The most distinctive residue at this site is a tyrosine on one of the target's strands, where side chains from two binder helices converge. The target is a bacterial Phage-Barnase-EndoU-ColicinE5/D-RelE like nuclease 2 domain-containing protein, possibly just one domain of it, and the binder is a helical minibinder of 88 residues.

Target sequence: MDTVISVDGVPIRLTEERWFHIVENLDDMAGHYDDVLETVADPDLVLPGYRGSLIAVRNYGRKRYLFAIYRQVSCDDGFVITAYFDSKINRKRAIWKKT

Starting binder: DEEDEEEVKKFKKFIRAFLKAIKEYAKEDEEEDEIIMEAFFHQFRRYLDDLSKKVLIKILKILSNLSSEYKEAVKYLMKLVRDRIEDQ

Predicted starting complex, target first:
Amino acid sequence: MDTVISVDGVPIRLTEERWFHIVENLDDMAGHYDDVLETVADPDLVLPGYRGSLIAVRNYGRKRYLFAIYRQVSCDDGFVITAYFDSKINRKRAIWKKT
Amino acid sequence: DEEDEEEVKKFKKFIRAFLKAIKEYAKEDEEEDEIIMEAFFHQFRRYLDDLSKKVLIKILKILSNLSSEYKEAVKYLMKLVRDRIEDQ
Repeated sequence: MDTVISVDGVPIRLTEERWFHIVENLDDMAGHYDDVLETVADPDLVLPGYRGSLIAVRNYGRKRYLFAIYRQVSCDDGFVITAYFDSKINRKRAIWKKT
Repeated sequence: DEEDEEEVKKFKKFIRAFLKAIKEYAKEDEEEDEIIMEAFFHQFRRYLDDLSKKVLIKILKILSNLSSEYKEAVKYLMKLVRDRIEDQ
């Protein structure tokens, strides 16, 4: 299990069980464990998600954006829900942007 | 017109399958539900990218009239559709 600090200063956990489920359901995520952690810790922007989740987004070039969906359960705890690559991003809806 | 109606028919099939899937997973581990839901939302956003504004408005009306116990999920789908309409 690894933990990174979100843009809000919250520790976000990525568990082995969660990582296994991500890779099992999304073949193109295999080998990107550290990229998911990097995306949560140092995104280009954060979007609002479903039921108060957060979507950290980081540009990995060649029109590949890594989306890491996470939840902050308190100021001291959070976890990664899932992650995936997409070629499109809605910057207008960002609630946080890197400057 | 006929292309618009075909897209609406595809959407109706898609949303029925989605609601059935949510119902099957509602009693499962909440962690699994979140993974499946986020995969669906990702797929749904991609689906919306190729639709005309006229079709998107029709889809929004269908979603707003759904009778479903999964109202929070339906409301989020409506938000995704509204966002896409505004981006056109």

All structures and effects here come from a structural model, so treat them as plausible predictions that no experiment has checked.

That tyrosine, target Y50, meets M37 and F41 from binder helix 2 and A73 and Y76 from helix 4. Helix 2 also crosses target I69, I81 and T82, and acidic binder residues pair with several target arginines and lysines. Each variant is compared with the baseline, meaning the best design so far. Substitutions always refer to the binder.

## Variant 1: E38D

E38, on helix 2, rests against target I69 and T82. The E38D variant is thought to leave the binder less able to bind. It has no reliable modelled pose, but since the charge is retained, I suspect the shorter reach of aspartate.

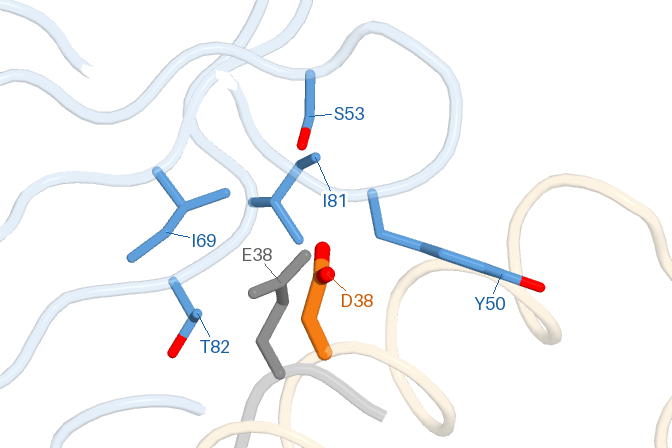
E38D, with the old side chain in gray, the new one in orange, and target Y50, S53, I69, I81 and T82 in blue. The close-ups each come from a single predicted structure, whose polar contacts are dashed; the discussion ignores those that don't recur across predictions.

## Variant 2: E34L, Y76L, E86Q

E34 pairs with target R71 and touches I81, Y76 lies against target G49 and Y50, and E86 pairs with target R93. This variant is predicted to bind more weakly than the baseline. Its placement is uncertain, and the cost could come from removing the acids, the ring or both.

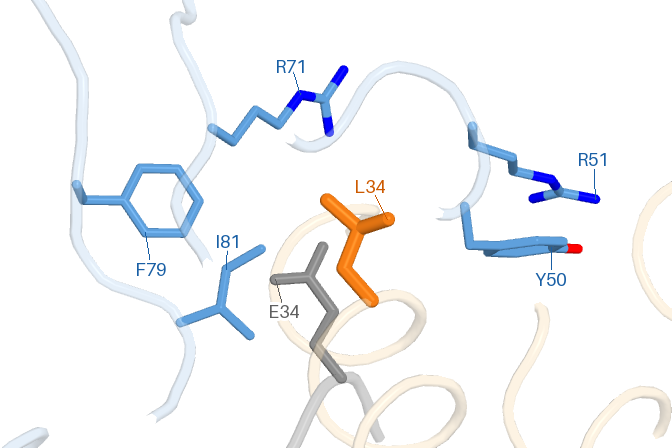
E34L beside target R71, F79 and I81.

## Variant 3: R84Y

Binder R84, on helix 4, has no consistent target contact. In a word, the prediction for R84Y is neutral. The tyrosine finds no partner either, which may explain the result, although binder E32 stops resting on target H21. The baseline keeps its arginine.

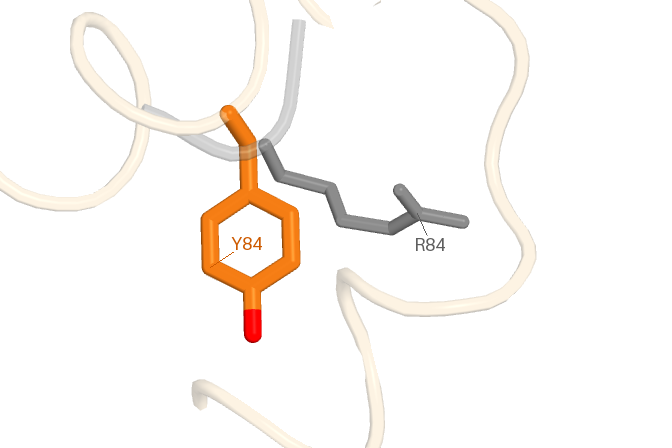
R84Y, with no target residue near enough to draw.

## Variant 4: R46M, D49A, E72K

R46, D49 and E72 form salt bridges with target D86, K88 and R51, respectively. These substitutions likely make a looser binder, going by the model. No dependable pose emerges, but none of the replacements can keep its bridge, and K72 could repel target R51.

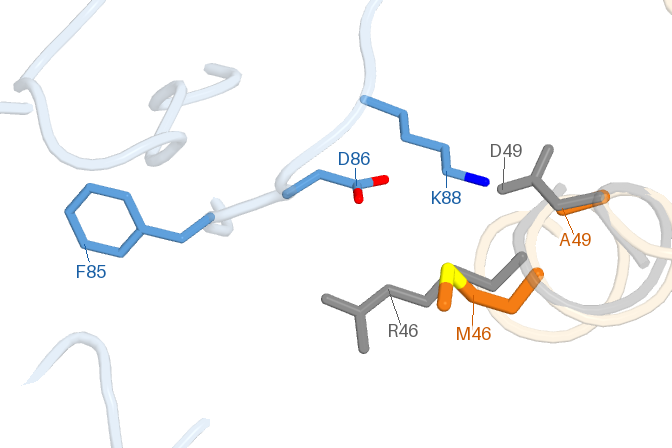
D49A and R46M laid onto the earlier design's pose, near target F85, D86 and K88.

## Variant 5: E34D, F41W, Y76F

E34 contacts target R71 and I81, while F41 and Y76 both meet target Y50. Binding-wise, the variant is predicted to be about unchanged, and it is not kept.

D34 holds on to target I81 but loses the salt bridge, and both new rings preserve the old packing. Binder E38 gains a hydrogen bond to target S53, while R45 loses one to target Y84. The Y50 patch seems to accept other aromatics, though gains and losses may be cancelling.

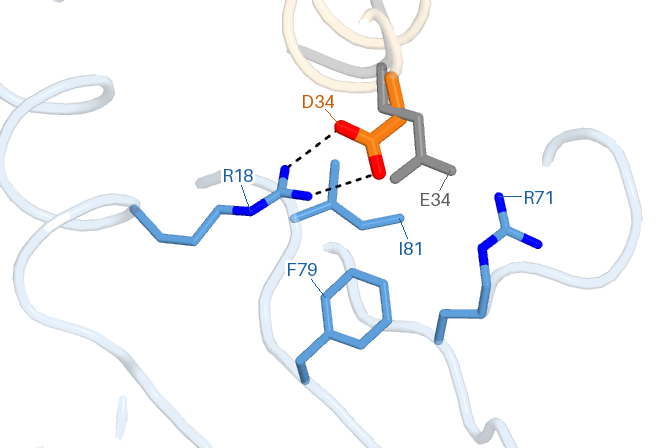
E34D among target R18, R71, F79 and I81.

## Variant 6: I35V

I35, on helix 2, leans on target R18. If you make I35V, predicted binding stays roughly put. Valine touches target H21 instead, and binder E72 picks up target Y50. This looks like an even trade of modest contacts, and the baseline stands.

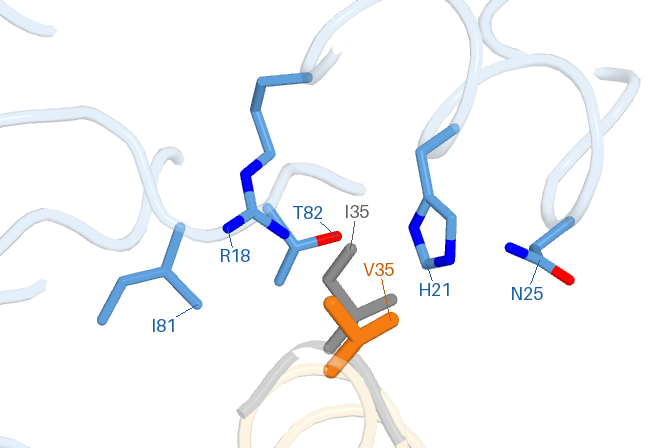
I35V facing target R18, H21, N25, I81 and T82.

## Variant 7: E31I, Y76F, E86Q

E31 makes a salt bridge and a backbone hydrogen bond with target R18, though it sits near the like charge of target E17. Y76 covers target G49 and Y50, and E86 pairs with target R93. The variant is expected to be less able to bind. Its pose is unresolved, but Y76F was tolerated within variant 5, so the lost acids are my first suspects.

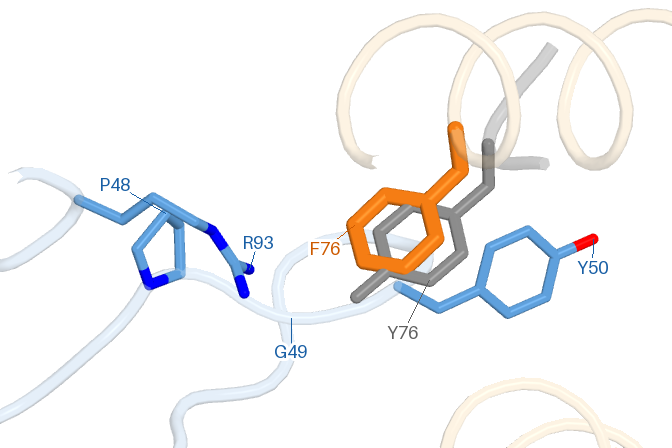
Y76F near target P48, G49, Y50 and R93.

## Variant 8: K79M

K79, on helix 4, makes no lasting contact with the target. With K79M, the binder is computed to bind more strongly than the baseline, and the substitution is carried forward.

Methionine settles against target R93. An uncharged chain can lie along an arginine without the repulsion a lysine would feel, which is a plausible reason. Farther away, binder R45 gains target F67, D86 and the K88 backbone, while H42 loses its hydrogen bond to target D86.

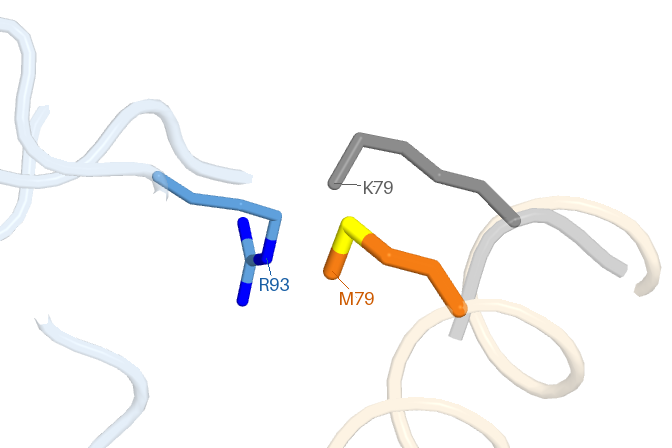
K79M next to target R93.

## Variant 9: I35F

I35 has only target R18 for a partner. If I had to sum up the prediction for I35F in a word, it'd be better, so F35 joins the baseline.

The ring reaches target H21, I22 and N25 on a helix and T82 on a strand. It probably fills a space between those elements that isoleucine and valine are too small to span.

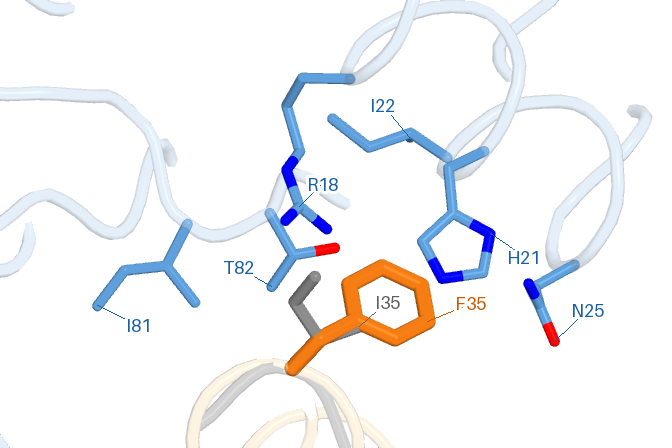
I35F amid target R18, H21, I22, N25, I81 and T82.

## Variant 10: E31M, F35L, E72S

E31 now only grazes target R18, F35 spans the gap between helix and strand, and E72 touches target Y50 and pairs with R51. Together the substitutions are predicted to make a far looser binder.

M31 has no stable partner, L35 keeps only target H21, and S72 just brushes target Y50. Losing the ring's packing and a salt bridge at once could explain the size of the drop.

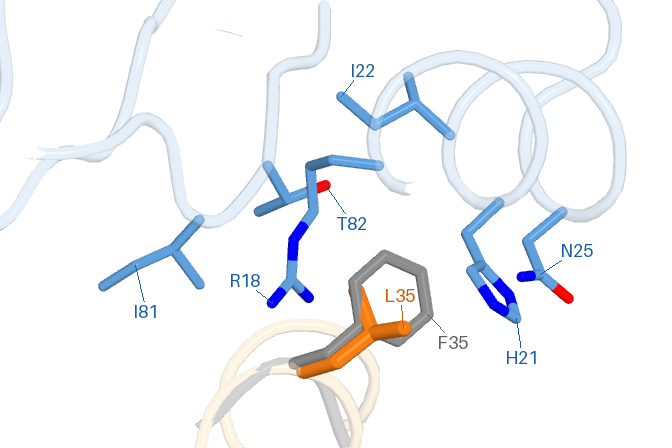
F35L with target H21, I22, N25 and T82 nearby.

## Variant 11: Y76L

Y76 lies over target G49 and Y50. In modelled binding, the Y76L variant is severely impaired. There is no trustworthy pose to inspect, but glycine leaves the backbone accessible, and a flat ring probably covers that surface much better than branched leucine does.

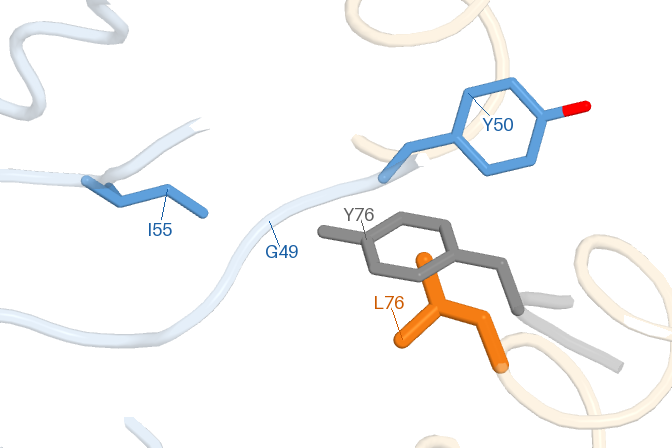
Y76L beside target G49, Y50 and I55.

## Variant 12: I15T, E38N, Y76F

I15, on helix 1, is off the interface. E38 contacts target I69, I81 and T82, and Y76 contacts target G49 and Y50. Make these substitutions and expected binding goes down.

F76 keeps its partners, but N38 loses target I81, and binder H42 slips off target L26. A salt bridge does appear between binder D33 and target R51. Shortening residue 38 echoes variant 1, although a polar T15 might also unsettle the fold.

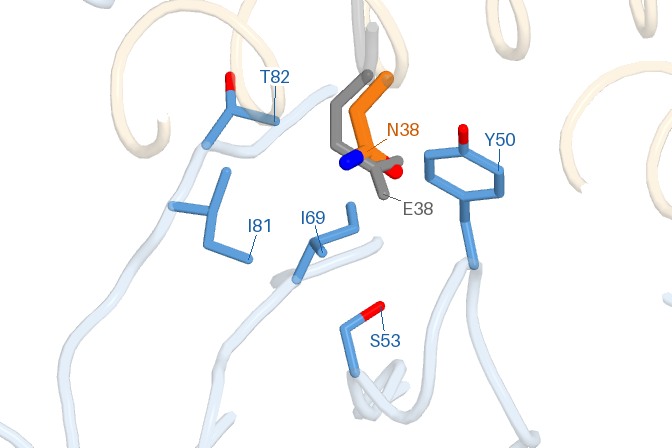
E38N near target Y50, S53, I69, I81 and T82.

## Variant 13: D83Q

D83, on helix 4, hydrogen-bonds to target N90 and forms a salt bridge with R93. D83Q is predicted to leave the binder less able to bind. Glutamine retains the hydrogen bond and local packing, which points to the missing charge, though binder E72 and R84 also lose contacts.

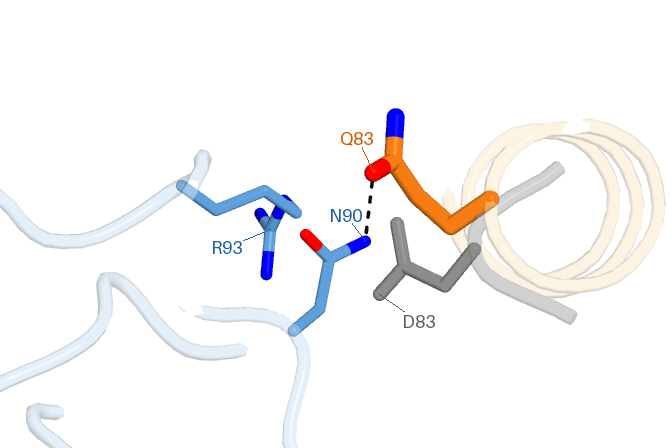
D83Q alongside target N90 and R93.

## Variant 14: F35M

F35 sits against target H21, I22, N25 and T82. The F35M binder is computed to bind more weakly than the baseline. Methionine touches target R18, H21 and I22, all on the helix, and misses the strand. Hydrophobicity alone seems insufficient without the ring's breadth.

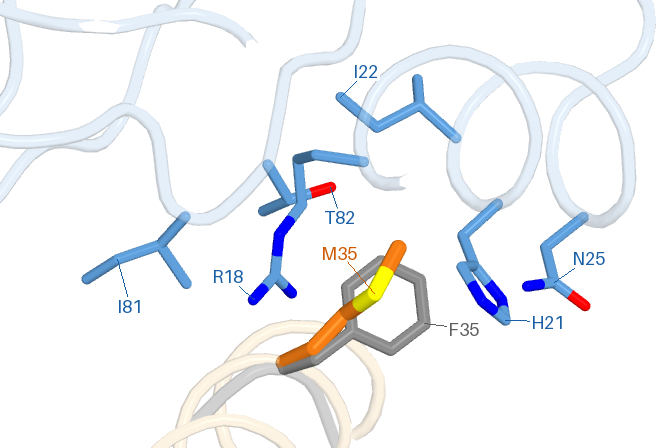
F35M among target R18, H21, I22, N25 and T82.

## Variant 15: E34D, K58R, D87L

E34 engages target R71 and I81, K58 on helix 3 has no regular target partner, and D87 skims target K88 and I89. The one-word prediction is better, and all three substitutions enter the baseline.

D34 keeps the salt bridge this time, R58 stays off the interface, and L87 rests on target I89. Binder E31 and R46 gain bridges to target R13 and D86, respectively. Leucine against isoleucine is an appealing hydrophobic explanation, but no variant isolates it.

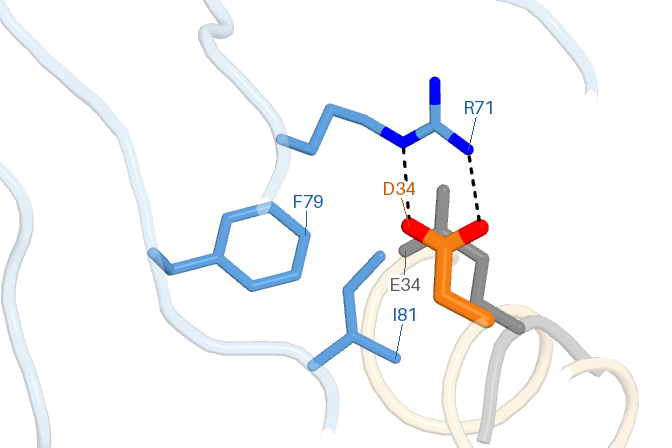
E34D with target R71, F79 and I81.

## Variant 16: E32V, R45P, E72Q

E32 pairs with target R18, and E72 with target R51. R45 lies against target F67 and Y84, bridges to D86 and hydrogen-bonds to the K88 backbone. The model suggests these substitutions make a much looser binder.

V32 and P45 lose touch with the target, and Q72 keeps its packing without the charge pairing. Proline may also distort helix 2, compounding the lost salt bridges.

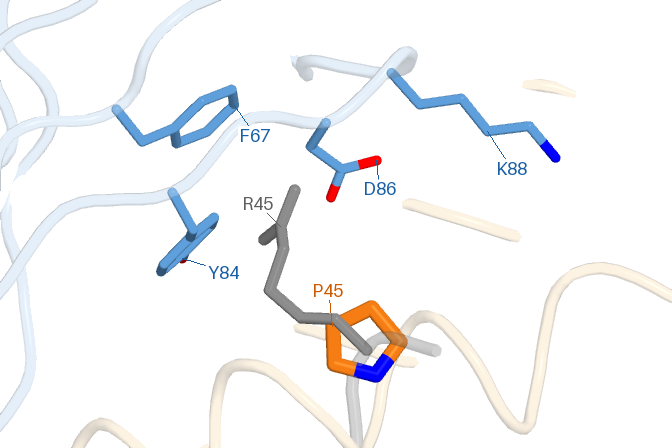
R45P opposite target F67, Y84, D86 and K88.

## Variant 17: E31N, F35L, D49A

E31 pairs with target R13 and touches F79. F35 now reaches target R18 and I81 as well as its earlier partners, while D49 hardly meets target K88. Binding-wise, this variant is predicted to be impaired.

N31 and A49 have no persistent contacts, and L35 again keeps only target H21. Target D86 trades binder R45 and R46 for R84. The missing ring probably contributes, but the causes cannot be separated.

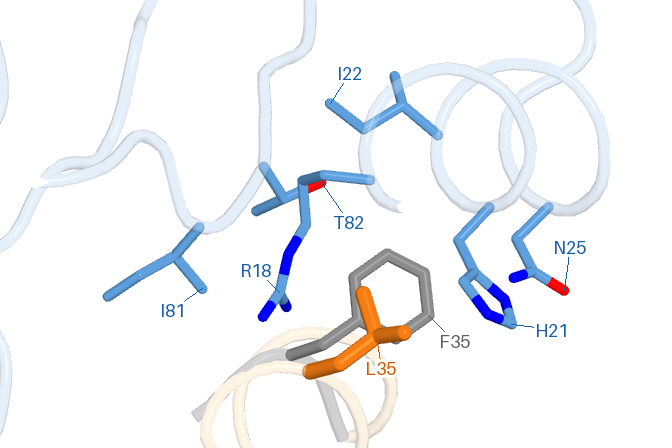
F35L facing target R18, H21, I22, N25, I81 and T82.

## Variant 18: F35A

F35 contacts target R18, H21, I22, N25, I81 and T82. If you make F35A, computed binding goes down. Alanine only brushes target R18 and I81, presumably leaving the ring's space empty. Binder R45 also exchanges its bonds to target D86 and K88 for one to target Y84.

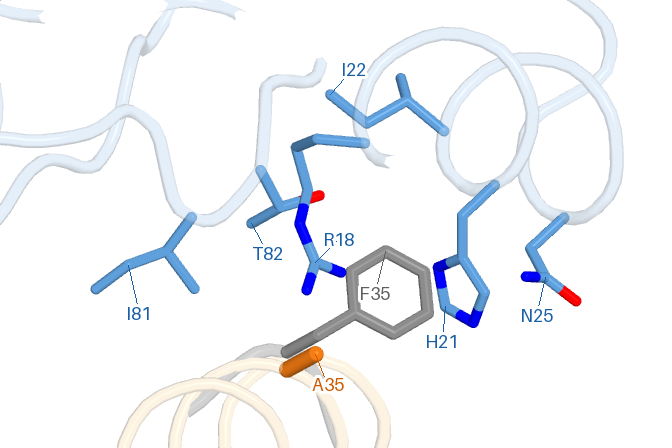
F35A amid target R18, H21, I22, N25, I81 and T82.

## Variant 19: F14M, R45K, R84Y

F14, on helix 1, has no stable target contact. R45 engages target F67, Y84, D86 and K88, and binder R84 now touches the similarly charged target K88. This variant is predicted to be better able to bind, and all three substitutions are kept.

M14 remains off the interface, while K45 hydrogen-bonds to target Y84 and retains the D86 bridge. The binder's new Y84 lies against target K88 without the repulsion. That relief may help, and it fits R84Y being neutral earlier, when the position had no partner. Still, the credit cannot be assigned to one substitution.

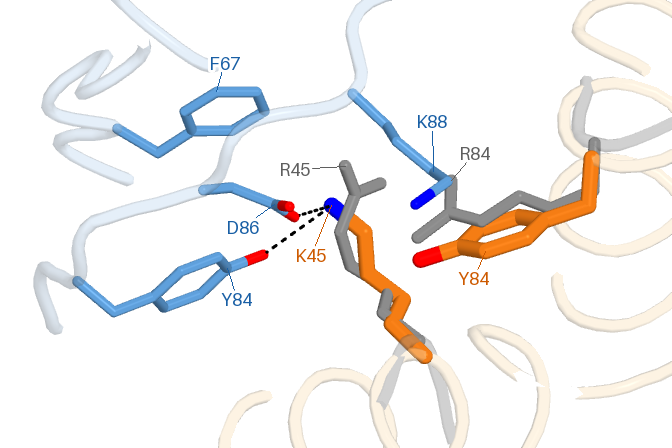
Binder R45K and R84Y near target F67, Y84, D86 and K88.

## What this target wants

The best design overall is variant 19, which carries F14M, E34D, I35F, R45K, K58R, K79M, R84Y and D87L. It is predicted to bind far better than the start, with a confidently modelled interface.

Final binder: DEEDEEEVKKFKKMIRAFLKAIKEYAKEDEEEDDFIMEAFFHQFKRYLDDLSKKVLIRILKILSNLSSEYKEAVKYLMMLVRDYIELQ

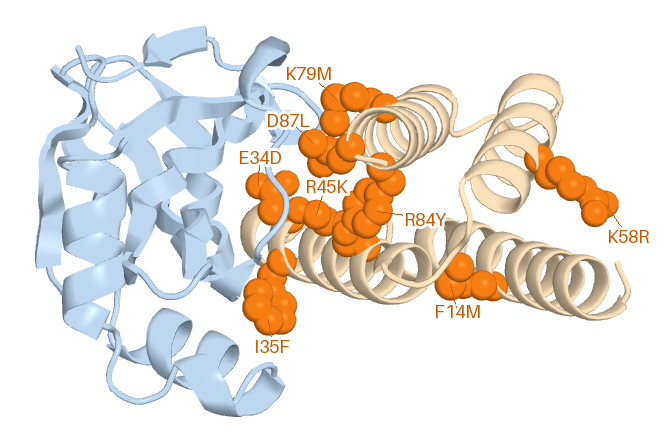
The whole final complex, with the target pale blue, the binder pale orange and side chains that differ from the start as orange spheres.

The predictions favor aromatic rings at binder positions 35 and 76. Phenylalanine at 35 spans the target's H21 helix and T82 strand, outperforming isoleucine, methionine and alanine. Tyrosine at 76 covers target G49 and Y50, with binder M37, F41 and A73 also meeting Y50. Phenylalanine preserves that packing, whereas leucine is very costly.

They also favor the longer glutamate at 38 and, facing target R93, methionine at 79 with aspartate at 83. Evidence from combined substitutions is less direct, but it supports acids at 31, 32, 34 and 72 opposite target arginines, positive residues at 45 and 46 opposite target D86, and bulky uncharged residues at 84 and 87 against target K88 and I89.

By the same predictions, avoid replacing the key rings with aliphatic side chains, shortening residue 38, stripping out complementary charges and, probably, putting proline in helix 2.